Tuning a minibinder for a four helix bundle protein from Bdellovibrionales

The target is a four helix bundle protein from Bdellovibrionales: MNLEWEMSKFRTLDLAIEYYSLIERIKLPHHLREQIPRAASSVSLNLAEGNAKLSYLDKKRIYQIALGSFRESQTILKLGRVEDREVERVADHLGACLYKLTTFQVPNKQKSPSP

The starting binder is: MTDREEIEEIVESVLERPLTPEERDAAHRQGSVIRRMAEPGKVAPALIRFARSMKPYVEAVRREEEQQ

Predicted starting complex, target first:
Amino acid sequence: MNLEWEMSKFRTLDLAIEYYSLIERIKLPHHLREQIPRAASSVSLNLAEGNAKLSYLDKKRIYQIALGSFRESQTILKLGRVEDREVERVADHLGACLYKLTTFQVPNKQKSPSP
Amino acid sequence: MTDREEIEEIVESVLERPLTPEERDAAHRQGSVIRRMAEPGKVAPALIRFARSMKPYVEAVRREEEQQ
């Protein structure tokens, strides 16, 4: 477990924090404005929880919740027809980072034979 | 007492040592938004989880610096 892996997790949380902060400033219809904070904050909160877990399987489970919340927030942005280049750039980067965290493979010892 | 002091106290408690200036800046940058996200009554648990998320990163950075 090295600096690059720890930096990747830390940077993903930074991106999620930036994403939330950008979302706080965008224009959305009132009902979407009320809904999006929960989805957007869930990304950061679940990333922090996953980063703090010791087990790789626990981390993967929590990171999957974070990715799902991110996708929900993207759907809300699409419904609101958001056209903000910085939000789009941060979202693209954050989505890629979240996907990498969810696809981290457990060390080989636990690999089962094929079904 | 202040939001900043609370974040620093929780992170230092989890790390079990004082923060460097760089660590303090990161704690405030991320921790202040984490605090803002948390529901009333759930701020401290959220900040504790956040502090635990920082610990492996901080330890890795310091270990790398000691080798230089």

Every structure and binding effect below is a model's prediction, presumably a reasonable guess, but never a measurement.

Problem: M37, in the binder's second helix, rests against target Y20, S41, S44 and L45. P56, in its third helix, grazes target E6 and N51. What does M37N/P56Q do in round 1?

Solution: The pair is computed to be unfavorable, so the starting design remains the baseline. N37 hydrogen bonds to target Y20 and keeps S41 but lets go of S44 and L45, while Q56 makes only glancing contacts. The lost packing may outweigh the new bond.

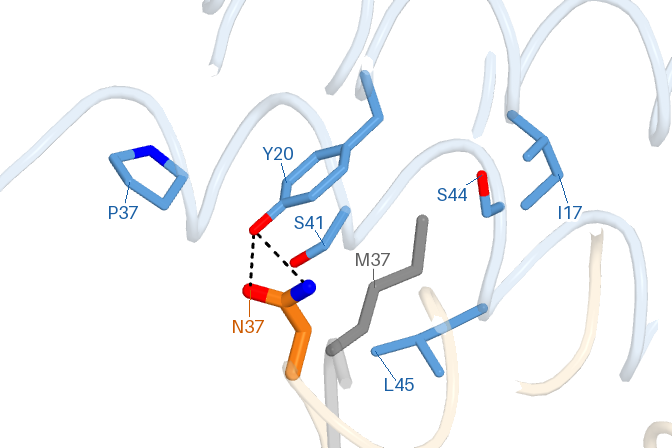
M37N near target Y20, S41, S44 and L45, with the old side chain gray, the new one orange and target residues blue. Dashes in these pictures mark polar contacts in a single prediction; the text counts only contacts that most of the models share.

Problem: Round 2 tries R52Q/P56E in the third helix. R52 only brushes target A52, and P56 is just as loosely engaged with target E6 and N51. How does the design respond?

Solution: This is computed to be favorable and becomes the baseline. Q52 still only brushes the target, but E56 forms a salt bridge with target K9, and binder S53 gains a hydrogen bond to target N51. These gains plausibly offset having E56 near the like charge of target E6.

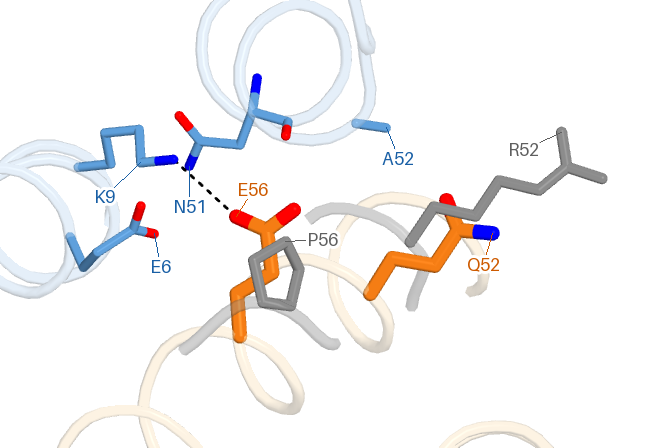
R52Q/P56E with target E6, K9, N51 and A52.

Problem: Binder F50 lies against target F10 and I17, and binder M54 also meets F10. What happens with F50A/M54F in round 3?

Solution: The change is computed to be strongly unfavorable, and the model cannot place the binder reliably. Alanine removes a large hydrophobic surface that a ring at 54 may not replace, though either substitution could be responsible.

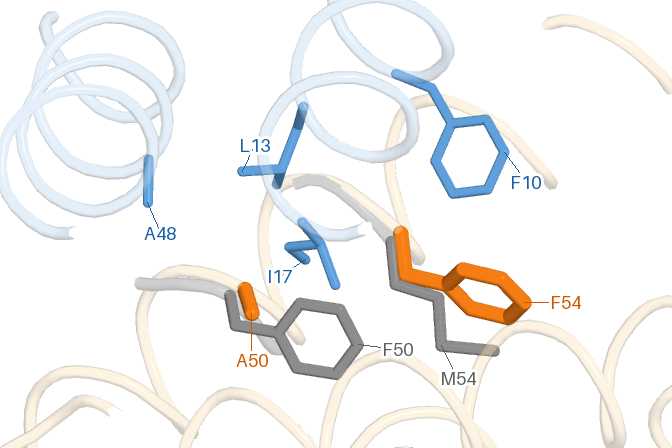
F50A/M54F with target F10, L13, I17 and A48.

Problem: In the second helix, V33 touches target I17 and Y20, and R36 forms a salt bridge with target E24. How does round 4's V33S/R36D fare?

Solution: It is computed to be unfavorable. S33 keeps I17 but loses Y20, and D36 finds no stable partner. Shrinking a hydrophobic side chain and putting an acid where the target offers another acid could both contribute.

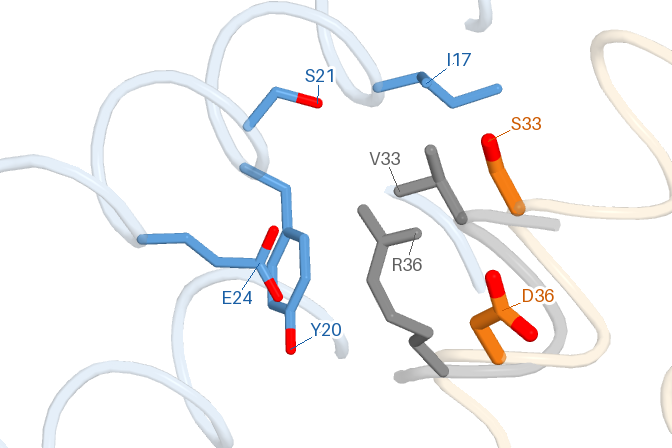
V33S/R36D with target I17, Y20, S21 and E24.

Problem: Round 5 makes Y57W/Q67D. Y57 sits against target M7 and F10, while Q67, near the binder's end, skims target M1. What is the effect?

Solution: The effect is computed to be unfavorable. W57 meets the same residues as the tyrosine, and D67 has no lasting contact. Such small differences do not explain the decline.

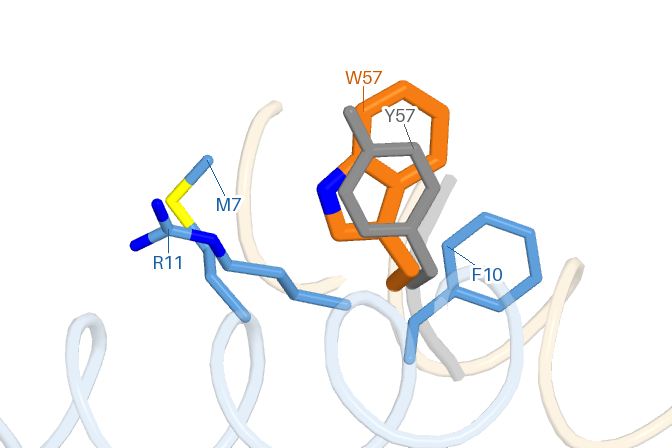
Y57W with target M7, F10 and R11.

Problem: V33 contacts target I17 and Y20, and F50 contacts target F10 and I17. What comes of V33Y/F50M in round 6?

Solution: No dependable complex emerges, and the pair is computed to be highly unfavorable. Tyrosine may be too bulky at 33, or flexible methionine may be a poor substitute for the flat ring at 50.

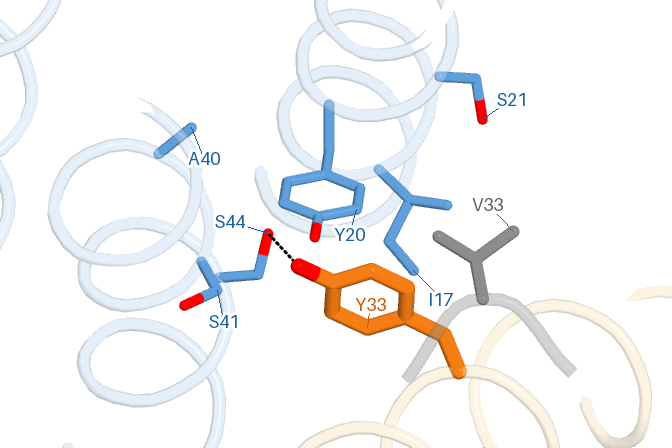
V33Y with target I17, Y20, S41 and S44.

Problem: Q30, in the second helix, hydrogen bonds to target D14 and touches I17. M37 still covers target Y20, S41, S44 and L45. Where does Q30Y/M37N lead in round 7?

Solution: The combination is computed to be strongly favorable and is the new baseline. Y30 trades the D14 bond for packing against target L13, I17 and S44, while N37 hydrogen bonds to target Y20 and S41. M37N fared worse in round 1, so context seems to matter. Perhaps Y30 makes up for the packing that methionine supplied.

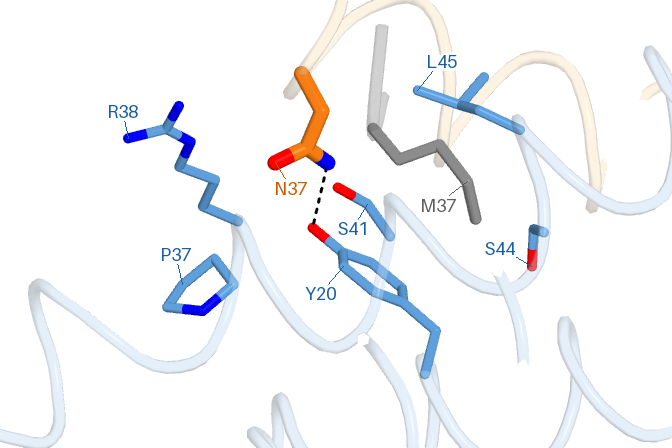
M37N with target Y20, S41, S44 and L45.

Problem: Round 8 tests Y30K/N37S. Y30 now lies along target L13, I17 and S44, and N37 hydrogen bonds to target Y20 and S41. What follows?

Solution: These substitutions are computed to be unfavorable. K30 gains a salt bridge with target D14 and keeps I17, while S37 touches target S41 and L45 without asparagine's hydrogen bonds. The salt bridge apparently cannot repay the loss of the ring and those bonds.

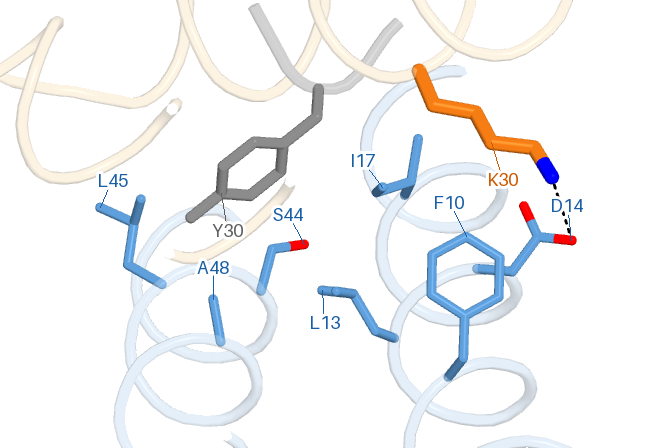
Y30K with target L13, D14, I17 and S44.

Problem: I34, in the second helix, just reaches target L45. R63, in the third, leans on target L3 and forms a salt bridge with E6. How does I34F/R63H do in round 9?

Solution: It is computed to be very unfavorable, leaving the binding mode uncertain. Phenylalanine may crowd its neighbors at 34, and the shorter, mostly neutral histidine is unlikely to keep the salt bridge. Their separate effects are unknown.

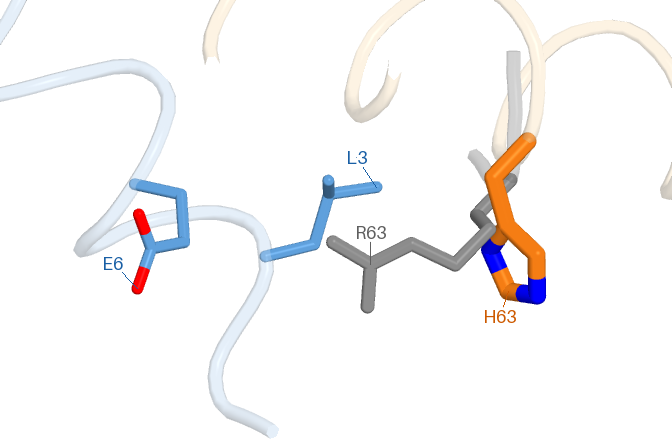
R63H with target L3 and E6.

Problem: R36 pairs with target E24, and M54 rests on target F10. What does round 10's R36Y/M54W bring?

Solution: The model finds no convincing arrangement, and the result is computed to be sharply unfavorable. Tyrosine removes the charge that complements E24, and tryptophan may need more room than position 54 offers.

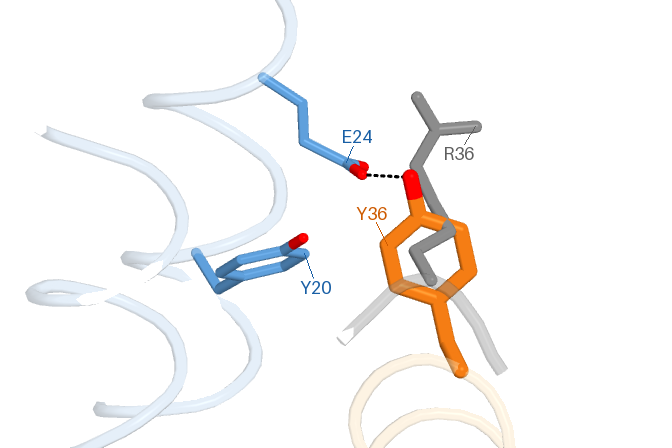
R36Y with target Y20 and E24.

Problem: Round 11 introduces N37D/R49Y. N37 hydrogen bonds to target Y20 and S41, and R49, in the third helix, lies across target A48, E49 and A52. What is the outcome?

Solution: The pair is computed to be strongly unfavorable, although D37 keeps the hydrogen bonds and Y49 keeps the same neighbors. The contacts explain little. Partly burying an acid at 37 could be costly, as could losing a positive charge beside target E49.

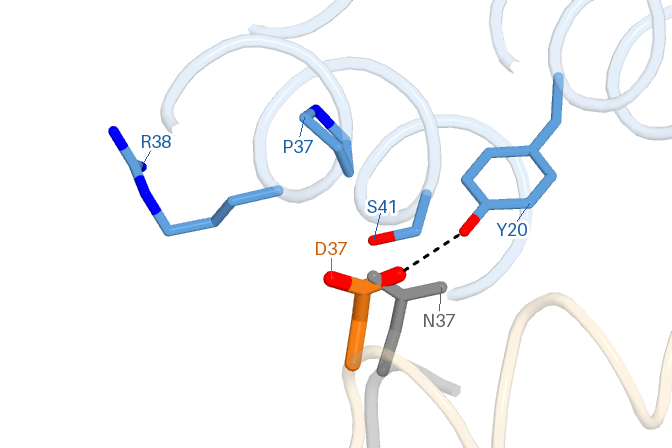
N37D with target Y20, P37, R38 and S41.

Problem: R36 holds its salt bridge to target E24, and F50 now touches target F10 and L13. How does R36Y/F50L turn out in round 12?

Solution: This too is computed to be highly unfavorable, with no trustworthy placement of the binder. Every variant lacking R36 or F50 has fared worse so far, which suggests that both the charge and the ring matter, though neither is tested alone.

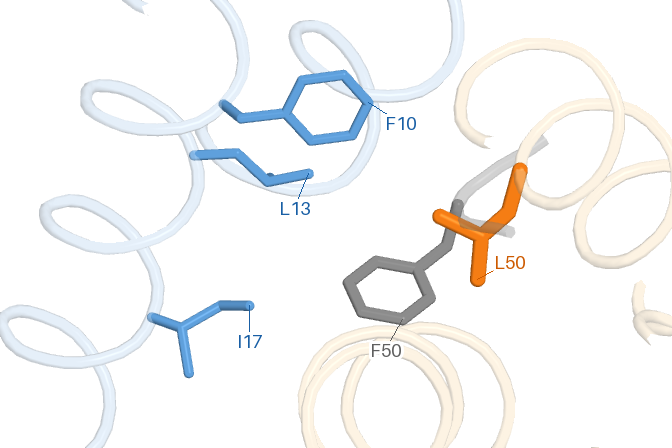
F50L with target F10, L13 and I17.

Problem: Late in the third helix, A60 lightly touches target L3, E6 and M7, and E64 rests against L3 and M7. What does A60L/E64K do in round 13?

Solution: It is computed to be about neutral, and the baseline stays. L60 engages its neighbors more fully and K64 keeps the glutamate's partners, while binder R63 slips off target L3. Position 64 may contribute through its carbon chain more than its charge.

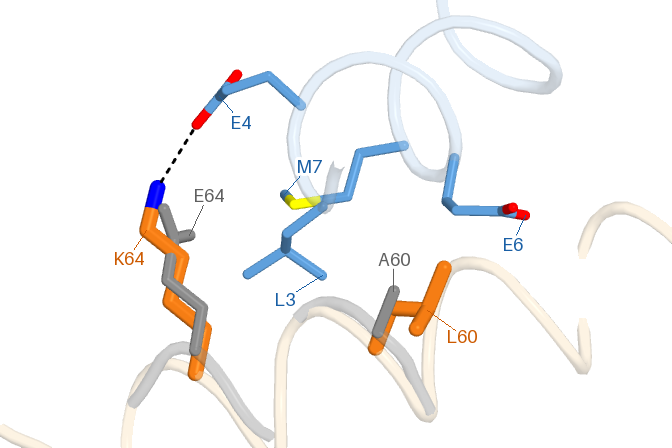
A60L/E64K with target L3, E6 and M7.

Problem: Round 14 brings R29E/S53Q. R29, in the second helix, forms a salt bridge with target D14, and S53, in the third, hydrogen bonds to target N51. How does the complex respond?

Solution: The change is computed to be very unfavorable, and the binder's position becomes unclear. Glutamate would put like charges together at D14, and glutamine may be too long for the space serine occupies.

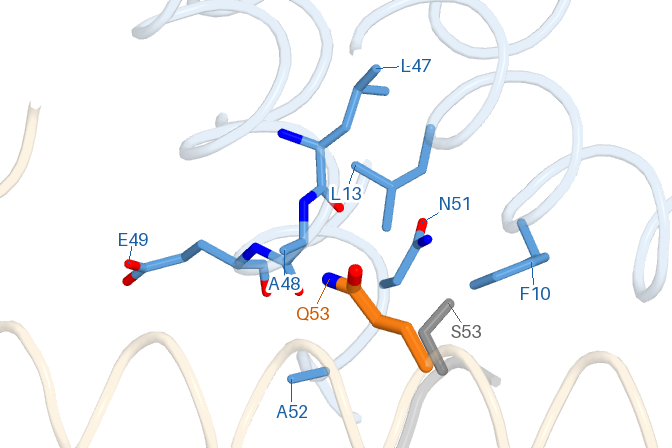
S53Q, overlaid on the earlier design's pose, with target F10, A48, N51 and A52.

Problem: I34 makes only marginal contact with target L45, and M54 sits against target F10. What about I34V/M54L in round 15?

Solution: Conservative as it looks, the pair is computed to be strongly unfavorable and yields no reliable complex. The baseline's contacts offer no clear reason. These side chains might also help position the binder's own helices.

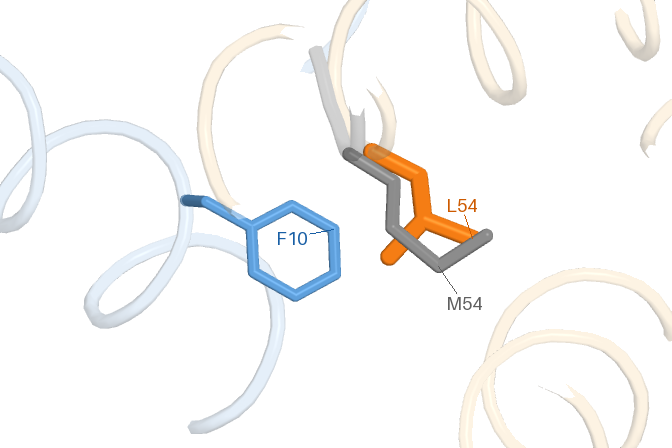
M54L, overlaid on the earlier design's pose, with target F10.

Problem: Y57 spans target M7, F10 and R11, and A60 grazes target L3, E6 and M7. What results from Y57I/A60P in round 16?

Solution: The model cannot settle on a binding mode, and the substitutions are computed to be severely unfavorable. Proline tends to break a helix, and isoleucine lacks tyrosine's reach, so both are suspects.

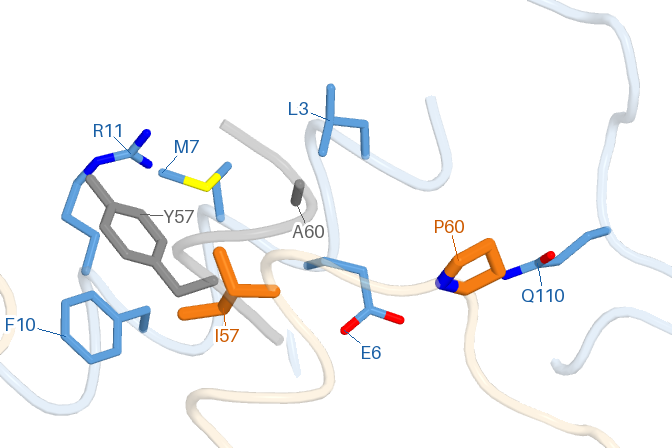
Y57I/A60P with target L3, E6, M7, F10 and R11.

Problem: Round 17 tries A60L/R63Y. A60 is in slight contact with target L3, E6 and M7, while R63 touches L3 and pairs with E6. Where does this leave the design?

Solution: The net effect is computed to be negligible, so the baseline is kept. L60 again fills out its contacts, Y63 has no consistent partner, and binder Y57 gains a hydrogen bond to target R11. The E6 salt bridge seems dispensable here, which casts more suspicion on I34F in round 9.

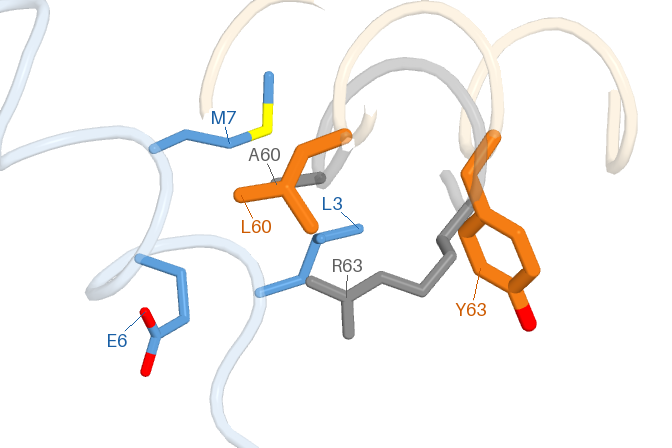
A60L/R63Y with target L3, E6 and M7.

Problem: P18, in a binder loop, stays clear of the target, while N37 hydrogen bonds to target Y20 and S41. How does P18D/N37R fare in round 18?

Solution: It is computed to be highly unfavorable, with no credible docking. Arginine may be too large and charged for asparagine's site, though losing the proline could also unsettle the binder's loop.

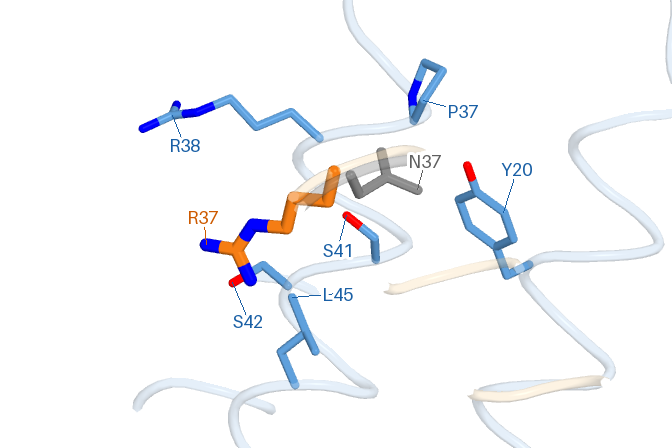
N37R with target Y20, P37, R38 and S41.

Problem: V33 now touches target Y20 and S41, and M54 meets target F10. What does V33L/M54Y do in round 19?

Solution: The pair is computed to be favorable and becomes the baseline. L33 keeps valine's partners and extends to target S44 and L45, which M37 once covered. Y54 stays on target F10, and binder F50 regains target I17, although Y30 loses target L13 and S44. Leucine's added reach is a plausible reason, but M54Y may share the credit.

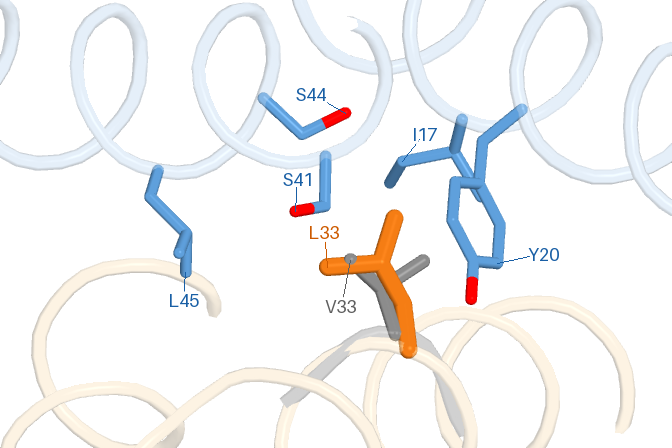
V33L with target I17, Y20, S41, S44 and L45.

The best design overall carries Q30Y/V33L/M37N/R52Q/M54Y/P56E. It is computed to be far more favorable than the start, and its interface is predicted with confidence: MTDREEIEEIVESVLERPLTPEERDAAHRYGSLIRRNAEPGKVAPALIRFAQSYKEYVEAVRREEEQQ

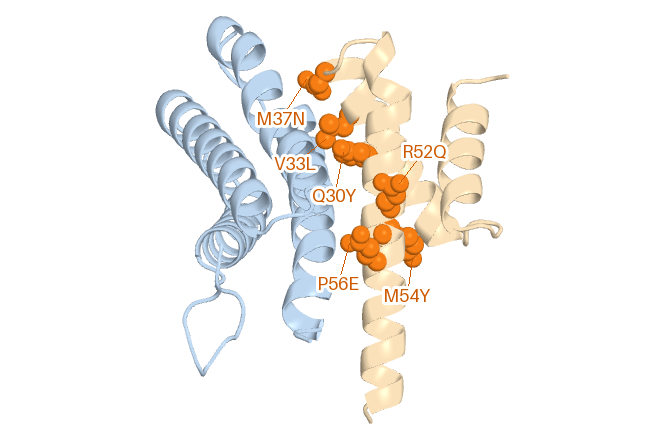
The final complex, with the target pale blue, the binder pale orange and the side chains that differ from the start as orange spheres.

What does this target want? Since substitutions come in pairs, the preferences for single positions are inferences. On the binder's second helix, the predictions favor tyrosine at 30 against target I17, and a medium hydrophobic side chain at 33 reaching target Y20, S41, S44 and L45. Alongside these, they favor a neutral asparagine at 37 to hydrogen bond with target Y20 and S41, and arginine at 36 facing target E24.

On the third helix, the predictions favor aromatic rings around target F10: phenylalanine at 50 and tyrosines at 54 and 57. Size alone is no guide at 54, since variants with phenylalanine, tryptophan or leucine all fare much worse, possibly because of their partner substitutions. A small serine at 53 suits target N51, and glutamate at 56 complements target K9. Positions 60, 63 and 64, near target L3 and M7, look more tolerant.

The predictions argue against acids at binder positions 29, 36 and 37, losing the ring at 50, and placing proline at 60. They also suggest keeping I34 and R49, and avoiding either a small polar residue or a bulky ring at 33.